Antibody substitutions at the surface of a DUF951 domain-containing protein

The antibody Fv covered a patch of strands and adjoining loops on its target, a DUF951 domain-containing protein. The patch combined hydrophobic and charged side chains with exposed backbone. All structures and effects on binding described here were computed, not measured.

Target sequence: MEDKNFGLYDIVEMKKQHPCGTNRWKIVRMGADIRIKCEGCGHSVLLPRREFTRKMKKVLVKHEES

Starting antibody: VH: QVQLVQSGAEVKKPGSSVKVSCKASGGTDRYIIFSWVRQAPGQGLEWMGWIIPFRGRTNYAQKFQGRVIITADESSNTAYMELNSLKSEDTAVYYCAKFEQLSDSSGYYDEAFVIGIWGQGTMVTVSS VL: DIVLTQTPLSLPVSLGDQASISCRSSQSVKGWFGGDVLHWYLQKPGQSPKLLIYKASNRFSGVPDRFSGSGSGTDFTLKISRVEAEDLGVYFCSQDVNWKSITFGAGTKLELK

Backbone model:
């Protein structure tokens, strides 16, 4: 089983597009639940980690400390 | 608190155009989404379209596609709705509205994102 | 488009009555994350619509607890346990499942007998 590598402040793509037409989500909180925020419209969603992992397609941009 | 203030009432002739403004003030953020909804006298509500000014993205209801143009000036937090080729049946109050993200007290995993704040409305009368 | 059918279209009441308003959708109003994206608004005479209930059952800030929403899927109900004078006006349900087609019910006028 491949671990999906995602972390706080990463930008991810979900398998289903948000109604606003944007499919870029920033991970803004992590734990047993994952909070993501739509980069197009600001809609914030809290998902159980298992559901987030199942619904996430791929990491688009990894956050790097500068 | 966010407030939406619209431009004043207008009287127009058939075949002309109208452009209504809607200024948001009071703690807006860059993700503001303006929606336009109209109400003919004594009738229900009819959604026209929305704009996300920060992204410049719009969507229009199928009925108004080709006649409505929704624009925005992000720097002034102002949205505009222009309706072309006016007919008498376009006589209505035109509302701007704003989506709100609202807390879900029931324990849902997603927060509500819903039209929550409405402007005062702009009466547009189309008559010969 | 999702059609929202409200019944009744006119609801005469006496103050203190319980009132019940139905909204039925032509298809599911389950949103992207699975919640019911069905909302209720009150428009008092001469005023803009105001949000009462969001996502079927959540009261908006400042809405009295005599207002309650219920239902799921395609059948939704707004109830007022004891009608007061300030509750008179037109009630609309609305859905925003798909942001290409946001629709409203035709409205239910709550008015005195």
């Amino acid at each position: 089983m491949e671990d999906k590598n995602f972390g706080l402040y990463d930008i991810v793509e979900m398998k289903k597009q948000h109604p606003c037409g944007t499919n870029r989500w920033k991970i803004v909180r992590m734990g047993a639940d994952i909070r993501i925020k739509c980069e197009g419209c600001g809609h914030s969603v809290l998902l159980p980690r298992r559901e987030f992992t199942r619904k996430m397609k791929k990491v688009l941009v990894k956050h790097e400390e500068s | 608190q966010v407030q939406l203030v619209q431009s004043g009432a207008e009287v127009k002739k058939p075949g002309s155009s109208v452009k209504v403004s809607c200024k948001a003030s009071g703690g807006t953020d860059r993700y503001i989404i303006f929606s336009w909804v109209r109400q003919a006298p004594g009738q229900g509500l009819e959604w026209m379209g929305w704009i996300i000014p920060f992204r410049g993205r719009t969507n229009y209801a199928q009925k108004f596609q080709g006649r409505v143009i929704i624009t925005a000036d992000e720097s002034s937090n102002t949205a505009y709705m222009e309706l072309n080729s006016l007919k008498s049946e376009d006589t209505a109050v035109y509302y701007c509205a704003k989506f709100e993200q609202l807390s879900d007290s029931s324990g849902y995993y997603d927060e509500a994102f819903v039209i929550g704040i409405w402007g005062q409305g702009t009466m547009v009368t189309v008559s010969s | 488009d999702i059609v929202l059918t409200q019944t009744p279209l006119s609801l005469p009441v006496s103050l203190g009555d319980q009132a019940s308003i139905s909204c039925r959708s032509s298809q599911s109003v389950k949103g992207w994350f699975g919640g019911d994206v069905l909302h209720w608004y009150l428009q008092k005479p001469g005023q803009s619509p105001k949000l009462l209930i969001y996502k079927a059952s959540n009261r908006f800030s400042g809405v009295p607890d005599r207002f309650s929403g219920s239902g799921s899927g395609t059948d939704f109900t707004l109830k007022i346990s004891r009608v007061e004078a300030e509750d008179l006006g037109v009630y609309f349900c609305s859905q925003d499942v798909n942001w290409k087609s946001i629709t409203f019910g035709a409205g239910t006028k709550l008015e005195l007998k």

Heavy- and light-chain residues carry the prefixes H: and L:, and target residues have none. Numbering is sequential along each chain.

At the start, H:Y31 and H:R55 met the loop around G40, while H:W50, H:R57, L:W32 and L:W99 lined the loop from K16 to G21. The third heavy-chain binding loop, CDR-H3, followed the stretch from C41 to P48 and reached R35.

Variant 1 combined H:E111->L, H:F113->G and L:F33->Y. The glutamate had formed a salt bridge with R35 and a backbone hydrogen bond to H43, H:F113 had rested on C41 and H43, and L:F33 on V45 and L47. Predicted affinity was about the same, so the starting design remained the current lead. The leucine only grazed H43 and the glycine made no lasting contact, but L:Y33 met M14 and hydrogen-bonded through its backbone to K55. Gains there and elsewhere may have offset the losses.

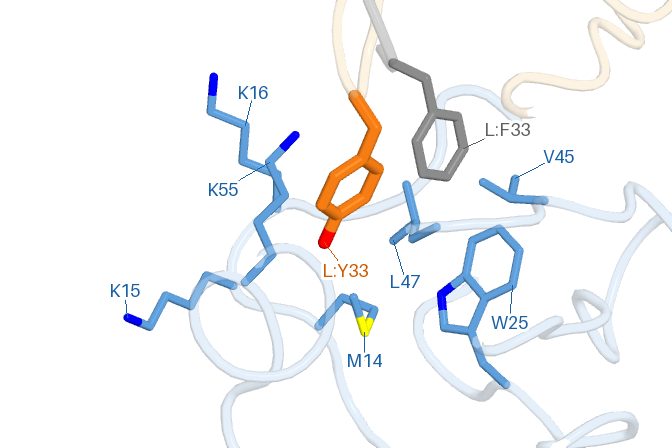
L:F33->Y is shown with the old side chain in gray, the new in orange, and target residues including M14, V45, L47 and K55 in blue. In every panel, a dashed line is a polar contact in that particular model; the description keeps to bonds found in a majority of the models.

Variant 2 made H:D110->S, replacing a CDR-H3 aspartate that brushed V45 and L46. The model found binding about equally likely. Serine stayed just within reach of L46, suggesting that the acidic side chain had contributed little.

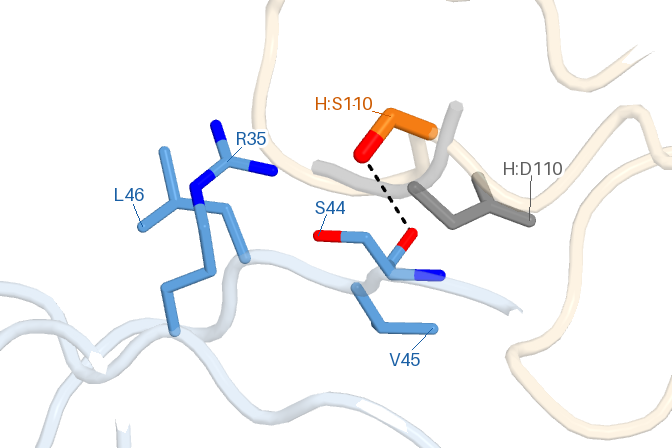
H:D110->S is shown near R35, S44, V45 and L46.

In variant 3, H:Y31->F changed a ring lying against K37 and G40 to G42, and L:F33->V changed the one against V45 and L47. Expected affinity hardly moved. H:F31 kept the same partners, so the hydroxyl appeared dispensable. L:V33 retained only V45, while H:I52 gained contact with C41 and L:W32 with V45.

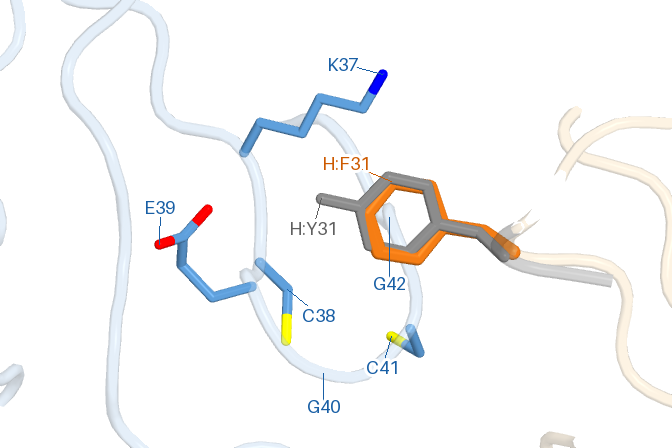
H:Y31->F is shown beside K37 through G42.

Variant 4 paired H:Q101->Y with L:W99->L. The glutamine had hydrogen-bonded to the S44 backbone, and the CDR-L3 tryptophan had covered H18, P19 and C20. The pair was expected to reduce affinity and was dropped. The antibody could not be placed reliably, so no contacts explained the result, though crowding near S44 or lost cover over P19 was plausible.

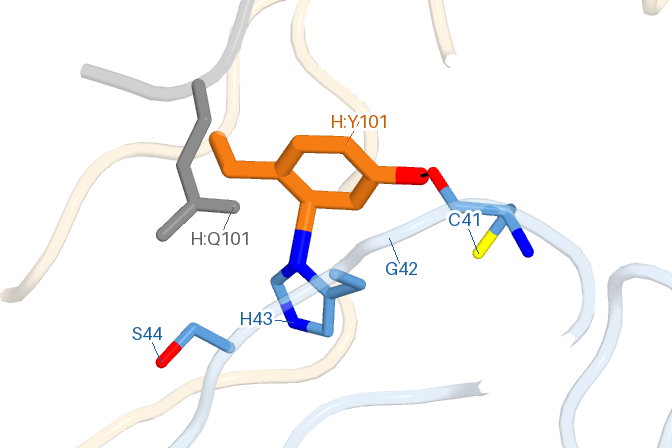
H:Q101->Y is shown with C41, G42, H43 and S44.

Variant 5 brought together H:F54->Y, H:Y109->R and H:D110->N. H:Y109 had lain against L47 and P48 and shared a backbone hydrogen bond with L46; H:F54 had skimmed E39 and G40, and H:D110 had skimmed V45 and L46. No clear change in affinity was predicted. Arginine kept only a faint contact with L46, and the other two stayed peripheral, suggesting that this design could spare the tyrosine's contacts.

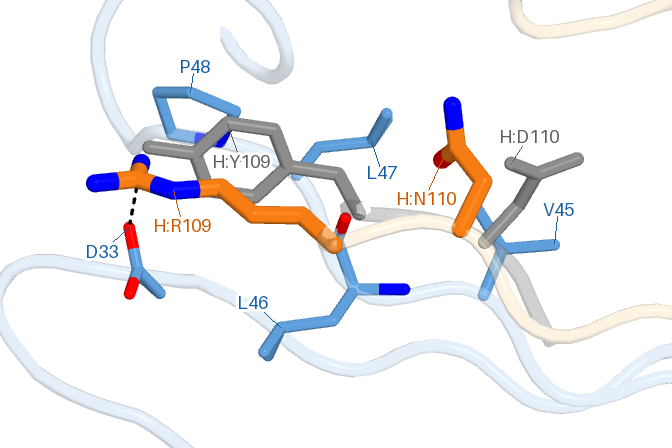
H:Y109->R and H:D110->N are shown near D33 and V45 through P48.

Variant 6 carried only H:Q101->L, at the residue bonded to the S44 backbone. By the model, it was about as likely to bind as the current lead, still the starting design. Leucine sat loosely by G42, H43 and S44 without that bond, which had therefore probably added little.

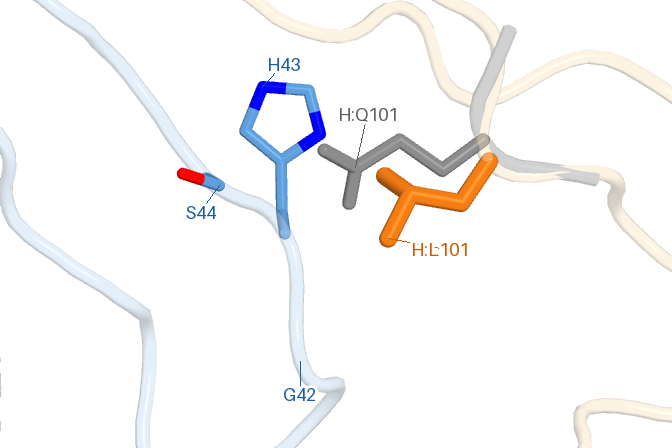
H:Q101->L is shown beside G42, H43 and S44.

Variant 7 introduced H:F113->Y and L:W32->Y. The phenylalanine had touched C41 and H43. The CDR-L1 tryptophan had nestled among M14, K16 to P19 and W25, bonding to the backbones of K16 and Q17. Together the substitutions were expected to enhance affinity, and this became the current lead. H:Y113 kept its contacts and added a hydrogen bond to the C41 backbone, while L:Y32 gave up M14 and the Q17 bond but held the rest. Tyrosine may suit both sites by offering a ring for packing and a hydroxyl for exposed backbone, although neither substitution was tested alone.

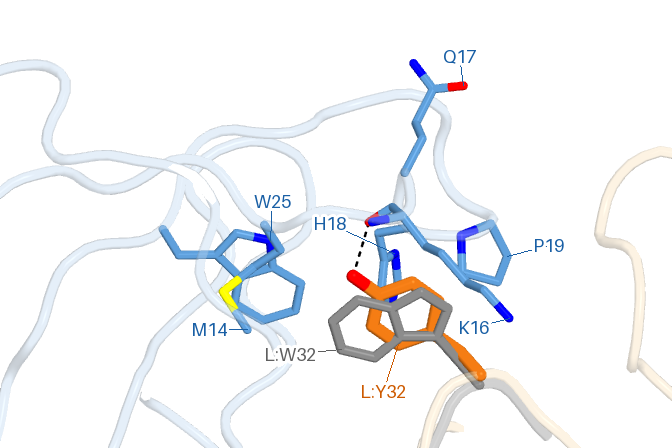
L:W32->Y is shown among M14, K16 through P19, and W25.

Variant 8 applied H:Y31->D, H:R57->K and L:Y32->L. H:Y31 had covered K37 and G40 to G42, H:R57 had bonded to the C20 and G21 backbones, and L:Y32 had lain against K16 to P19 and W25. Predicted affinity fell sharply, and the variant was discarded. No dependable binding arrangement emerged. Removing two well-seated rings was a likely cause, but the three effects could not be separated.

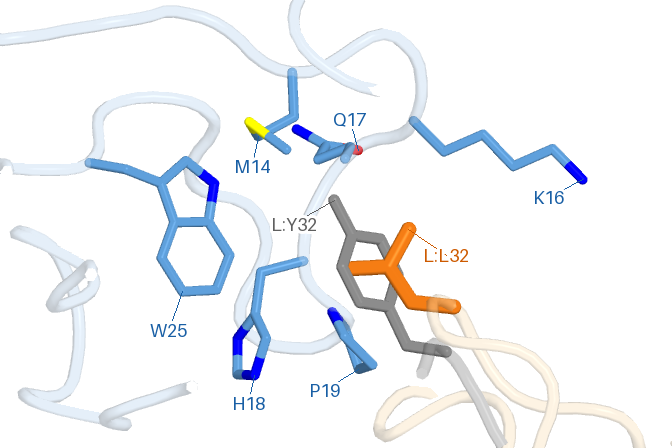
L:Y32->L is shown with M14, K16 through P19, and W25.

Variant 9 used H:Q101->N to shorten the amide side chain that bonded to the S44 backbone. It was more likely to bind, by the model, and became the current lead. Asparagine bonded to the backbones of both G42 and S44. Elsewhere, H:R55 gained a bond to C20 and H:E111 one to L46, while those from H:R57 to G21 and H:E111 to H43 disappeared. The shorter amide apparently matched this backbone better than glutamine, offering bonds that a leucine side chain cannot make.

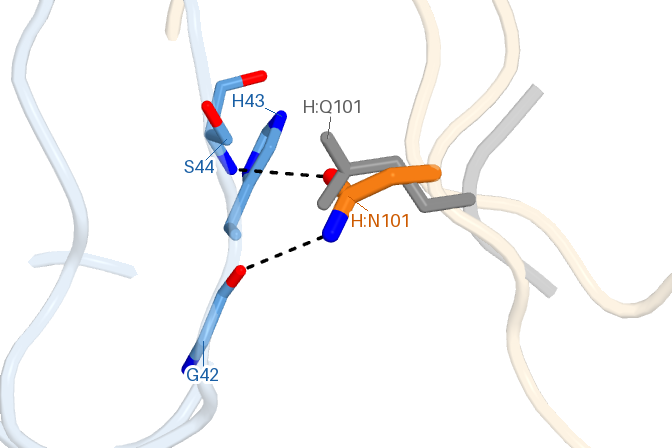
H:Q101->N is shown against G42, H43 and S44.

Variant 10 made L:S101->A at a CDR-L3 position with no persistent target contact. Expected affinity was essentially unchanged, and the current lead stood. Alanine also stayed clear of the target, which probably explained the indifference.

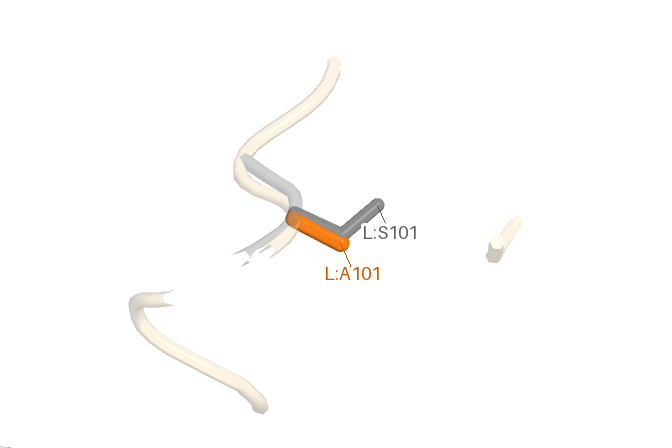
L:S101->A is shown with no target residue close enough to draw.

Variant 11 combined H:D29->E, H:Y113->W and L:Y32->G. The aspartate had just reached K37, while the tyrosines had bonded to the backbones of C41 and K16, respectively, and covered neighboring residues. The model judged it much less likely to bind, and it was not kept. Its position on the target was uncertain. Glycine presumably left the site beside W25 empty, and tryptophan may have fitted poorly by C41.

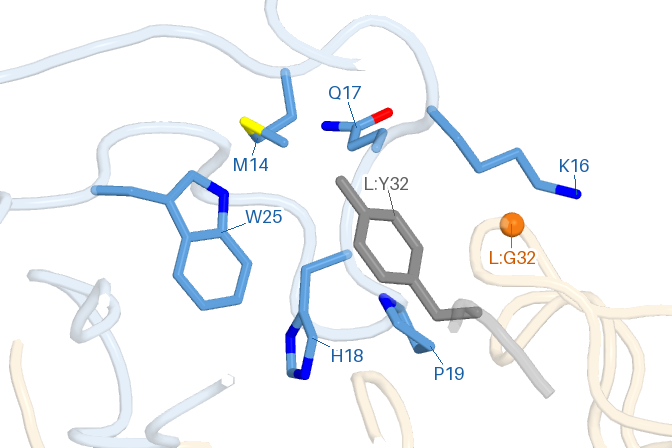
L:Y32->G is shown near M14, K16 through P19, and W25.

Variant 12 contained H:F54->H, H:Y109->I and H:E111->Q. In the current lead, H:F54 touched G40, H:Y109 bonded to D33 and lay along L46 to P48, and H:E111 engaged R35 and the L46 backbone. The set was expected to reduce affinity greatly and was dropped. Histidine still met G40, but isoleucine touched only P48 and glutamine only V45. Losing the polar links to D33, R35 and L46 together may have been the cost, since variant 1 had tolerated losing the salt bridge in another setting.

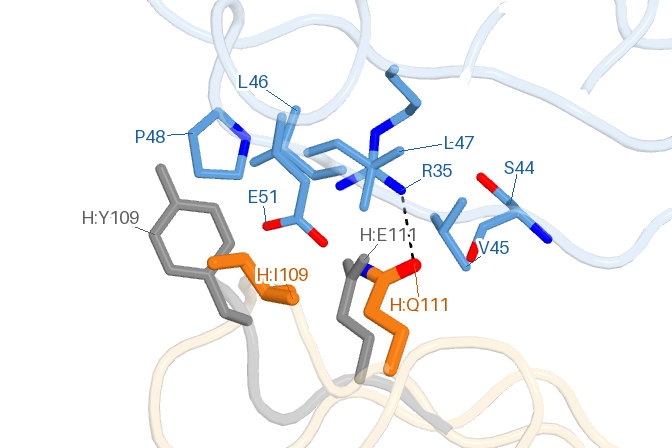
H:E111->Q and H:Y109->I are shown with R35, S44 through P48, and E51.

In variant 13, H:Y113->E replaced the ring over C41 to H43, and L:Y32->R replaced the ring against K16 to P19 and W25. Binding became far less likely in the model, leaving the current lead in place. No trustworthy complex was obtained. Flexible, charged side chains were probably poor replacements for rings at one or both sites, as burying a charge is costly.

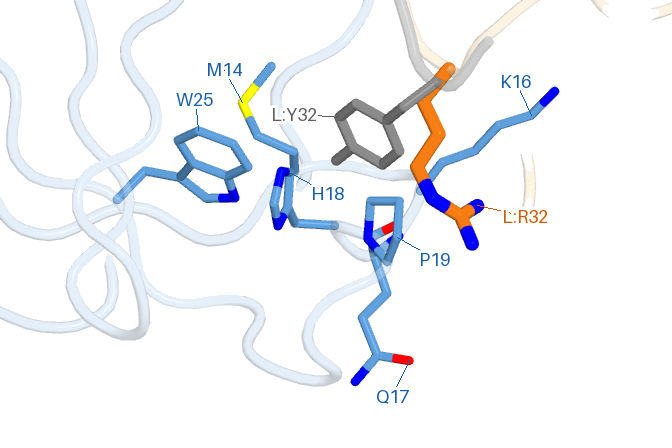
L:Y32->R is shown beside M14, K16 through P19, and W25.

Variant 14 made H:R57->K, H:S103->Y and L:N98->S, at positions that lacked stable target contacts in the current lead. The combination was expected to enhance affinity, and all three were carried forward. H:Y103 now lay against R35 and S44, whereas H:K57 only brushed C20 and L:S98 only brushed P19. The added ring was a plausible contributor, since aromatic faces pack well against arginine, but no variant isolated it.

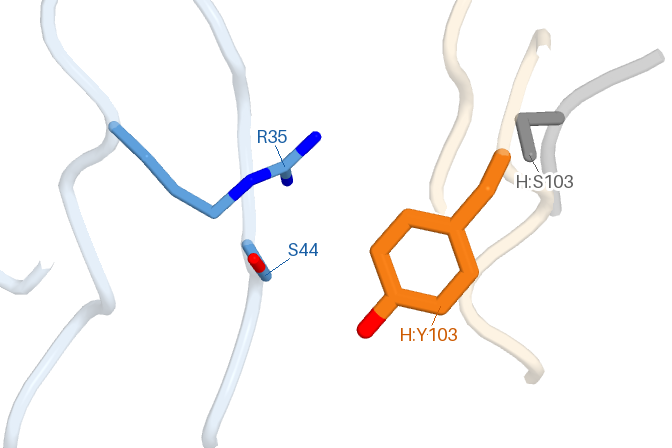
H:S103->Y is shown with R35 and S44.

Variant 15 joined H:W50->V, at a residue lightly touching P19 and C20, with H:Y113->A, at the tyrosine bonded to C41 and covering C41 to H43. A large reduction in affinity was predicted, and neither was retained. Valine lost touch with the target, and alanine kept only H43. Bonds from H:R55 to G40 and H:N101 to G42 also vanished, suggesting that one or both rings had helped position their neighbors.

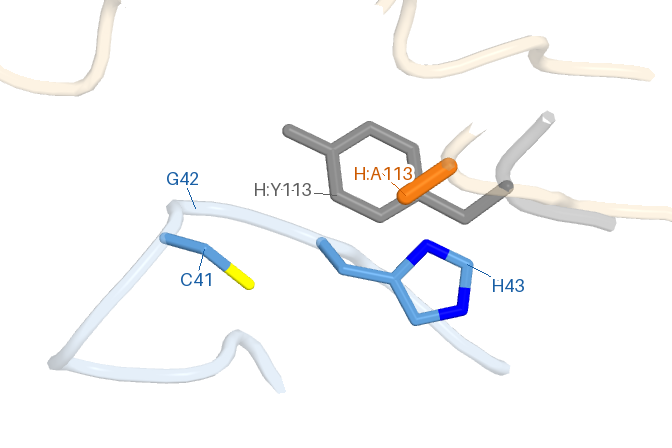
H:Y113->A is shown beside C41, G42 and H43.

Variant 16 made L:S98->K where serine had grazed P19. Modelled affinity stayed about level, and the current lead was unchanged. Lysine found no regular partner, consistent with a tolerant position at the rim.

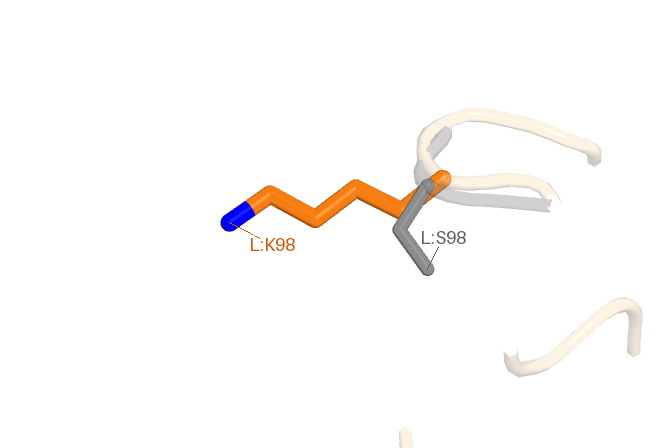
L:S98->K is shown with no target residue within drawing range.

Variant 17 comprised H:K57->Y, L:Y32->I and L:W99->I. Lysine had skimmed C20, tyrosine had bonded to K16 and lain beside W25, and tryptophan had covered H18 to C20 and C41. This variant was much less likely to bind, by the model, and was set aside. Its contacts could not be assigned with confidence, but branched aliphatic side chains probably could not replace the broad rings flanking P19.

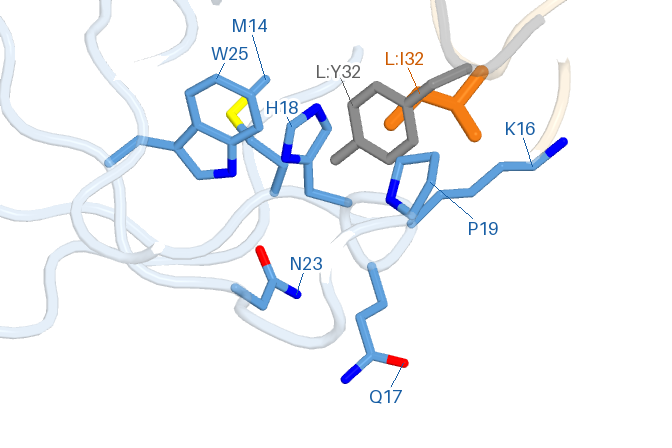
L:Y32->I is shown among M14, K16 through P19, N23 and W25.

Variant 18 combined H:Y108->H, H:A112->P and L:F33->I. H:Y108 had rested on L46, H:A112 had brushed H43, and L:F33 had spanned W25, I36, H43, V45 and L47. The substitutions were expected to reduce affinity and were not adopted. Histidine lost L46, proline stayed marginal, and isoleucine reached only V45. Valine had been tolerated at L:33 in variant 3, so either the ring mattered more now that its contacts were broader, or the CDR-H3 substitutions were responsible.

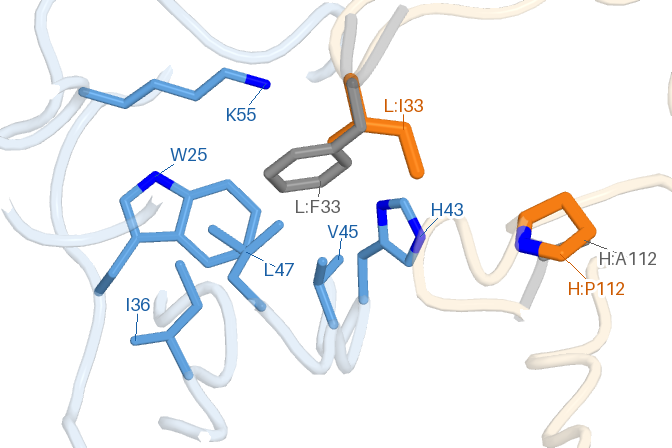
L:F33->I and H:A112->P are shown with W25, I36, H43, V45, L47 and K55.

The best design overall was variant 14, which the model found far more likely to bind than the start and placed confidently on the target. It carried H:R57->K, H:Q101->N, H:S103->Y, H:F113->Y, L:W32->Y and L:N98->S.

Final antibody: VH: QVQLVQSGAEVKKPGSSVKVSCKASGGTDRYIIFSWVRQAPGQGLEWMGWIIPFRGKTNYAQKFQGRVIITADESSNTAYMELNSLKSEDTAVYYCAKFENLYDSSGYYDEAYVIGIWGQGTMVTVSS VL: DIVLTQTPLSLPVSLGDQASISCRSSQSVKGYFGGDVLHWYLQKPGQSPKLLIYKASNRFSGVPDRFSGSGSGTDFTLKISRVEAEDLGVYFCSQDVSWKSITFGAGTKLELK

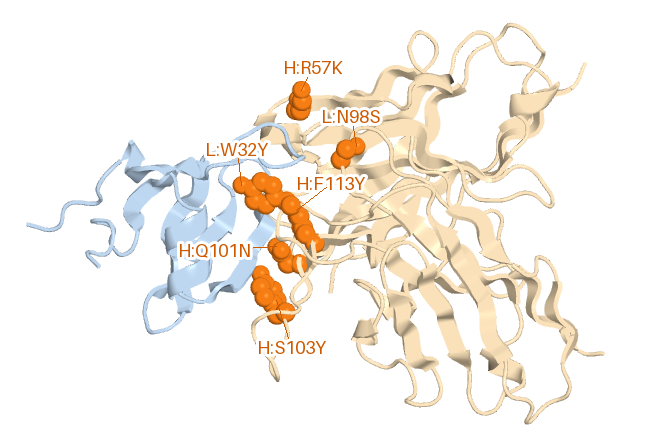
The whole final complex is shown with the target in pale blue, the antibody in pale orange, and side chains that differ from the start as orange spheres.

The predictions favored a binder that laid aromatic rings over this target's loops and hydrogen-bonded to its exposed backbone. That meant tyrosine at L:32 for the K16 loop, tyrosine at H:113 for C41, and the short amide of asparagine at H:101 for G42 and S44, the only gain traced to a single substitution. Evidence from combined substitutions also favored tyrosine or phenylalanine at H:31, tryptophan at L:99 over P19, phenylalanine at L:33 around V45, and tyrosine at H:103 beside R35, with H:Y109 and H:E111 supplying polar links to D33, R35 and L46.

Peripheral positions such as H:110, L:98 and L:101 accepted the single substitutions tried without predicted benefit. The predictions argued against combinations that put small, aliphatic or charged residues at L:32, traded L:W99 for an aliphatic residue, replaced H:Y113 once it was established, or removed the polar contacts of H:Y109 and H:E111 together.